Substitutions in an antibody Fv against the probable rubredoxin HupI

The target was the probable rubredoxin HupI from Rhizobium leguminosarum bv. viciae: MSAFENFGKRETVSDDRMECGICWHVYDPAEGDPVWQIPPGTPFSNLTEDWRCPNCDALQSKFMRLGDGR

The starting Fv, numbered sequentially along each chain (H: for heavy, L: for light, no prefix for target residues), was: VH: QVQLVESGGGVVRPGRSLRLSCAASGFTFSDYEMNWVRQAPGKGLEWVAYINQFGNFIYYRDSVKGRFTISRDDSKNTLYLQMNSLRTEDTAVYYCARASRIYDGDYPTGRKLDVWGLGTTVTVSS VL: DIVMTQSPLSLSVTPGEPASISCRSSQSLLNLYGKNLLDWYLQKPGHSPQLLIYLASDRFSGVPDRFSGSGSGTEYTLKISRVEAEDVGVYYCMQSFQLPLTFGQGTKLEIK

All structures and binding effects described here were computed by a predictive model, not measured at the bench.

The first design combined H:Arg111 to Met, L:Leu32 to Arg and L:Tyr33 to Asn, and was predicted to grip the target worse than the starting baseline. Methionine still lay against Trp24 but, being neutral, lost the salt bridge to Glu19. In CDR-L1, the short asparagine gave up tyrosine's hydrogen bonds to His25 and the Val26 backbone.

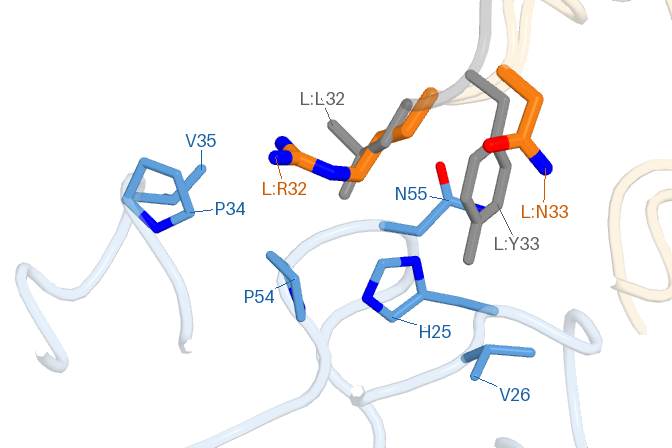
L:Leu32 to Arg and L:Tyr33 to Asn near His25, Val26, Pro54 and Asn55, with old side chains gray, new ones orange and target residues blue. In every panel, a dashed line is a polar contact in that particular model; only those that persist from model to model count as bonds in the text.

H:Arg111 to Met, L:Asn31 to His and L:Leu32 to Arg rendered the modelled binder far less potent than the baseline. L:Arg32 traded a backbone hydrogen bond with Asn55 for a bond to the Pro54 backbone, H:Met111 could not pair with Glu19, and H:Tyr50 left Trp24. New salt bridges elsewhere apparently did not compensate.

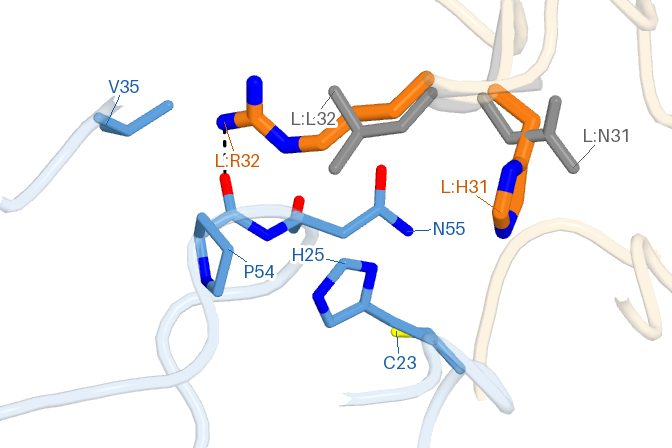
L:Leu32 to Arg and L:Asn31 to His near Cys23, Pro54 and Asn55, with the old binder overlaid on the new pose.

For H:Arg101 to Lys, L:Leu32 to Ser and L:Tyr33 to Asn, predicted affinity fell sharply. Lysine preserved the Glu19 salt bridge, but the small, polar CDR-L1 replacements no longer covered Pro54, Asn55 or His25, although serine hydrogen-bonded to His25. H:Tyr50 also lost Trp24, so reduced packing was a plausible cause.

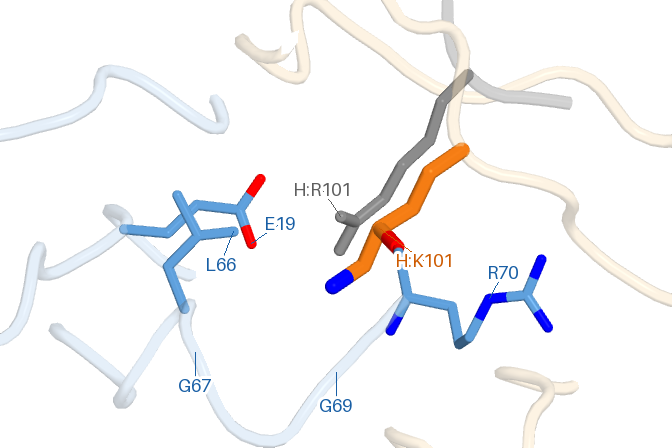
H:Arg101 to Lys beside Glu19, Gly69 and Arg70.

With H:Asp31 to Asn, H:Pro108 to Met and L:Leu32 to Asn, the computed grip was far worse. Proline had rested on Val26, whereas methionine only grazed Glu19 and Trp24. Neighbouring H:Tyr107 lost its Val26 packing and Asp28 hydrogen bond, perhaps because the rigid proline had shaped CDR-H3. L:Asn32 exchanged Pro54 for His25, and H:31 stayed out of contact.

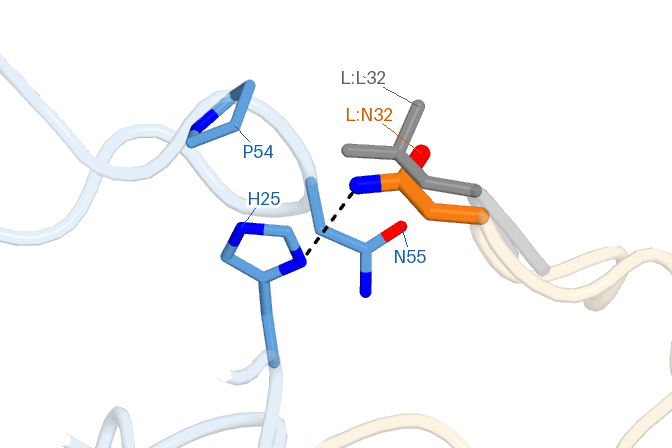
L:Leu32 to Asn beside His25, Pro54 and Asn55.

H:Tyr50 to Leu, H:Phe54 to Gln and H:Arg111 to Met were expected to make the binder less potent. Leucine, lacking tyrosine's ring and hydroxyl, hardly reached Trp24, and methionine again dropped the Glu19 salt bridge. H:Gln54 replaced packing against Gly67 with a hydrogen bond to the Arg65 backbone, seemingly too little to offset those losses.

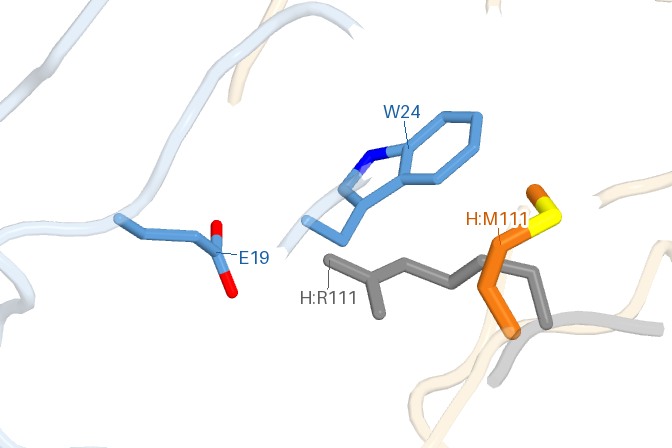
H:Arg111 to Met beside Glu19 and Trp24.

For H:Phe57 to Gln, H:Arg101 to Val and L:Asn31 to Tyr, computed affinity dropped steeply. The complex could not be modelled reliably, leaving the new contacts unknown. In the baseline, H:Phe57 had spanned Gly21, Ile22, Lys62 and Met64, and H:Arg101 had paired with Glu19, so removing either the ring or the charge may have been costly.

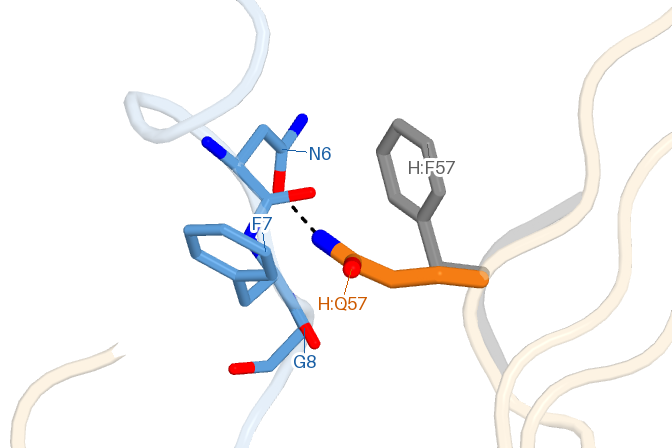
H:Phe57 to Gln with Asn6, Phe7 and Gly8, the old binder overlaid on the new pose.

With H:Tyr32 to Gln, H:Arg111 to Tyr and L:Leu99 to Val, the binder was predicted to hold the target far more weakly. This pose was also too uncertain to interpret. H:Arg111 and L:Leu99 had both pressed against Trp24, and the leucine's backbone had bonded to that of Ile22. A shorter, beta-branched valine might have fitted poorly there.

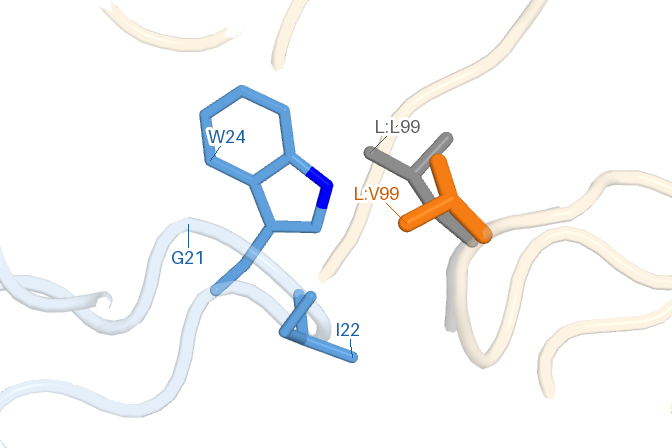
L:Leu99 to Val with Gly21, Ile22 and Trp24.

H:Arg111 to Tyr, L:Asn31 to Gln and L:Gln98 to Met left modelled potency about equal, and the starting Fv remained the baseline. Tyrosine kept the Trp24 packing without the Glu19 salt bridge, while methionine added Cys56 to glutamine's contacts with Ile22 and Cys23. That bridge therefore seemed dispensable in some combinations, and H:Tyr111 alone probably did not explain the previous result.

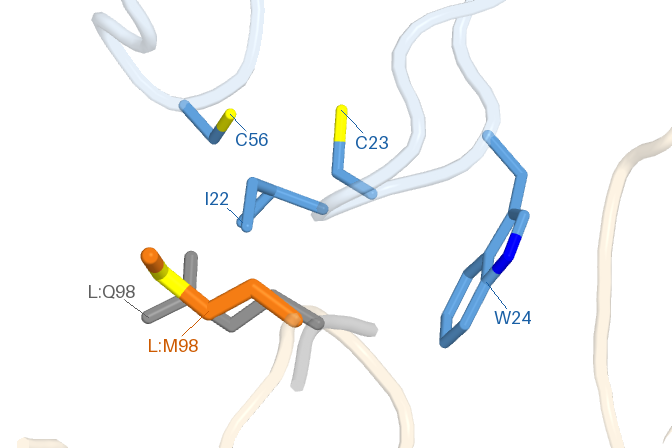
L:Gln98 to Met beside Ile22, Cys23, Trp24 and Cys56.

For H:Ala99 to Asn, H:Tyr107 to Met and L:Leu37 to Ala, predicted affinity rose, and this design became the baseline. Methionine kept a hydrophobic contact with Val26 while giving up Asp28. H:Asn99 just brushed Trp24, and L:37 touched the target neither before nor after. Elsewhere, L:Leu101 settled against Trp24 and L:Leu32 against His25, suggesting a closer fit that could not be credited to any single substitution.

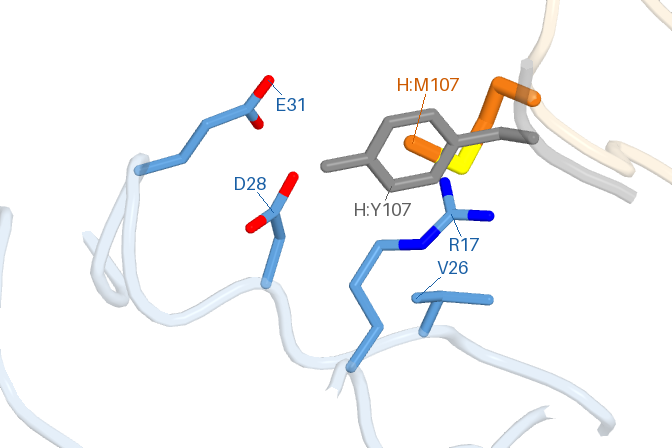
H:Tyr107 to Met near Arg17, Val26, Asp28 and Glu31.

With H:Asn52 to Tyr, H:Arg111 to Met and L:Gln98 to Phe, the modelled grip was far worse than the new baseline's. H:Tyr52 gained a hydrogen bond to Glu19 and fuller contact with Met64, and L:Phe98 reached Cys56. However, the H:111 salt bridge disappeared and H:Met107 left Val26, so the added rings may have displaced more useful contacts.

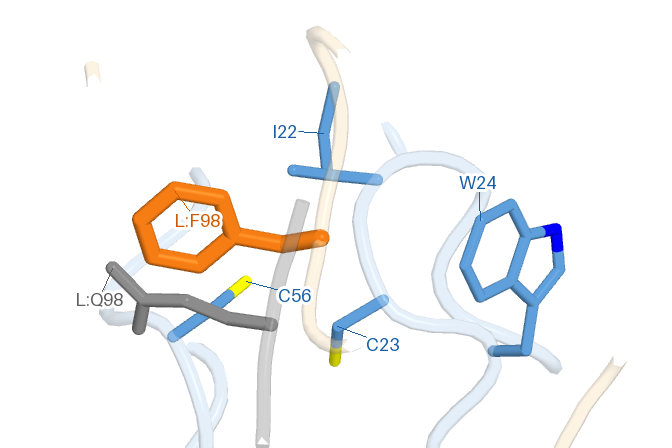
L:Gln98 to Phe beside Ile22, Cys23, Trp24 and Cys56.

H:Tyr59 to Phe, L:Ser96 to Val and L:Phe97 to Leu gave about the same expected potency and were not kept. H:Phe59 still lay on Ile22 without the hydroxyl. Valine made firmer contact with Trp24, while leucine only skimmed Asn55, where phenylalanine had packed. The gains and losses may have cancelled.

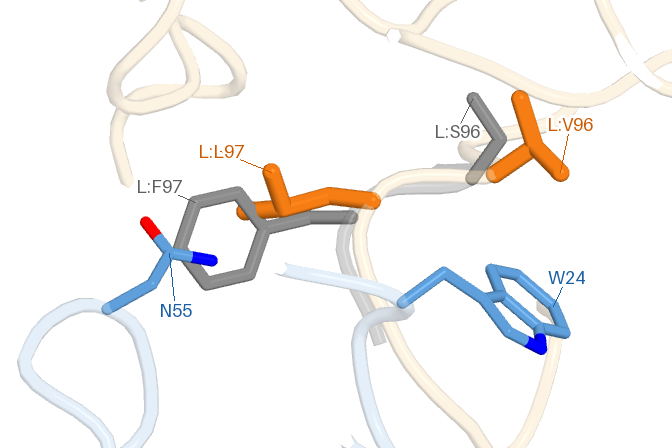
L:Phe97 to Leu and L:Ser96 to Val near Trp24 and Asn55.

For H:Gly55 to Ser, H:Asn56 to Asp and H:Ile102 to Val, computed affinity rose slightly, and all three joined the baseline. None of the new residues contacted the target consistently, and H:56 lost its contact with Met64. H:Asp31 and H:Tyr32 now met the C-terminal Arg70, so any benefit was probably indirect.

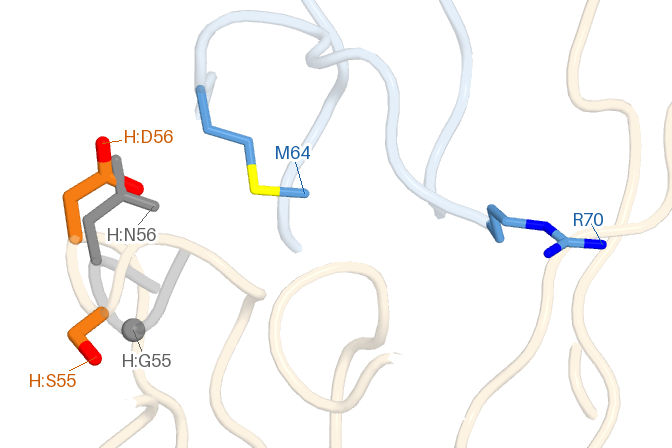
H:Asn56 to Asp and H:Gly55 to Ser with Met64 and Arg70.

With H:Asn99 to Ala, H:Arg101 to Lys and H:Met107 to Tyr, the binder was predicted to grip worse. In the baseline, arginine paired with Glu19 and hydrogen-bonded to the backbones of Gly67, Gly69 and Arg70. Lysine merely leaned on Arg70, perhaps because its amine could not match the branched guanidinium group. H:Tyr107 regained Asp28, but the reversions at H:99 and H:107 may also have contributed to the decline.

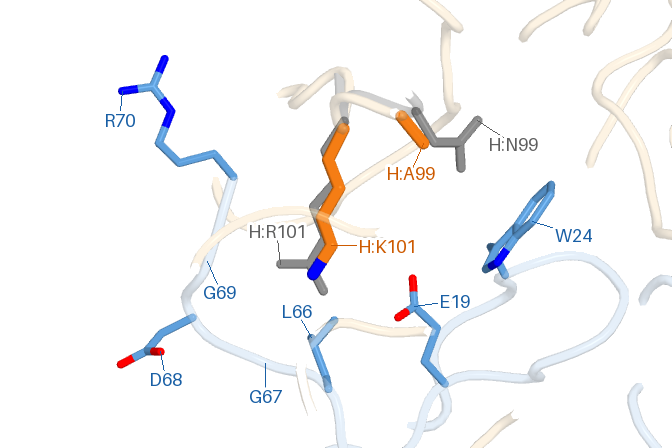
H:Arg101 to Lys and H:Asn99 to Ala near Glu19, Trp24, Gly67, Gly69 and Arg70.

H:Phe54 to Tyr, L:Phe60 to Asp and L:Gln98 to Lys rendered the modelled binder more potent and were kept. Tyrosine stayed on Gly67, lysine stayed on Ile22 and Cys23, and L:60 remained outside the interface. H:Arg101 even lost its bond to Gly67, so the contacts did not explain the improvement.

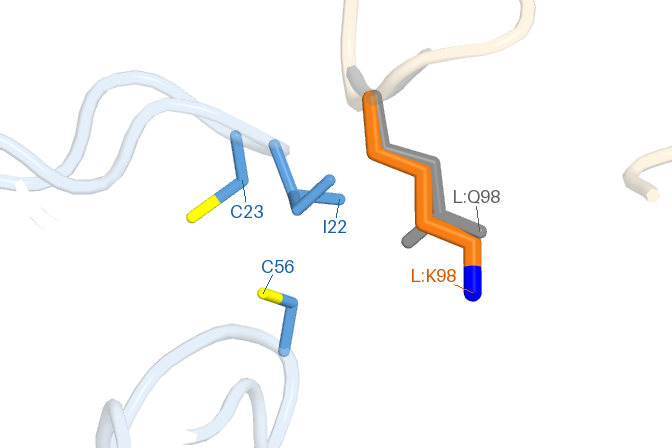
L:Gln98 to Lys near Ile22, Cys23 and Cys56, with the old binder overlaid on the new pose.

That design was the best overall, with far better predicted binding than the start. It carried H:Tyr54, H:Ser55, H:Asp56, H:Asn99, H:Val102, H:Met107, L:Ala37, L:Asp60 and L:Lys98.

Its sequence was: VH: QVQLVESGGGVVRPGRSLRLSCAASGFTFSDYEMNWVRQAPGKGLEWVAYINQYSDFIYYRDSVKGRFTISRDDSKNTLYLQMNSLRTEDTAVYYCARNSRVYDGDMPTGRKLDVWGLGTTVTVSS VL: DIVMTQSPLSLSVTPGEPASISCRSSQSLLNLYGKNALDWYLQKPGHSPQLLIYLASDRDSGVPDRFSGSGSGTEYTLKISRVEAEDVGVYYCMQSFKLPLTFGQGTKLEIK

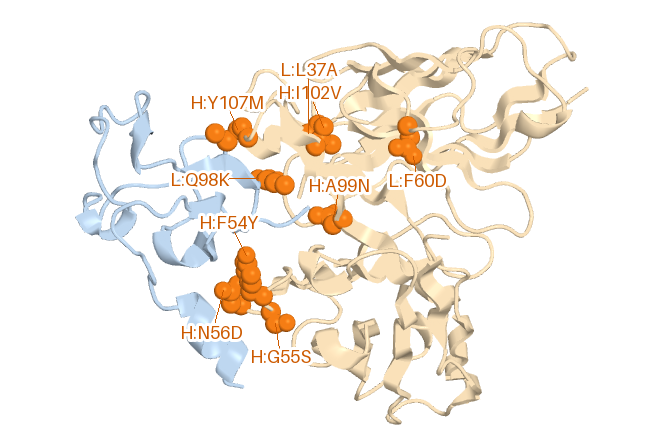
The whole final complex, with the target pale blue, the binder pale orange and side chains that differ from the start as orange spheres.

Overall, the predictions favored surrounding Trp24 with aromatic and long side chains: H:Tyr50, H:Arg111, L:Leu99 and L:Leu101. They favored positive charge facing Glu19, particularly H:Arg101, which also held the target's C-terminal tail alongside H:Asp31 and H:Tyr32. Around that centre, the preferred contacts were largely hydrophobic, with H:Phe57 on Gly21, Lys62 and Met64, a ring at H:59 on Ile22, H:Met107 and H:Pro108 on Val26, and L:Leu32 across His25, Pro54 and Asn55. L:Tyr33 supplied a hydrogen bond to the Val26 backbone, and L:98 accepted flexible glutamine, methionine or lysine.

The predictions disfavored designs with polar residues at L:32, asparagine at L:33, methionine at H:111, or lysine or valine at H:101, although these were only ever tried alongside other substitutions. The favored combinations left the central side chains intact and changed the residues around them.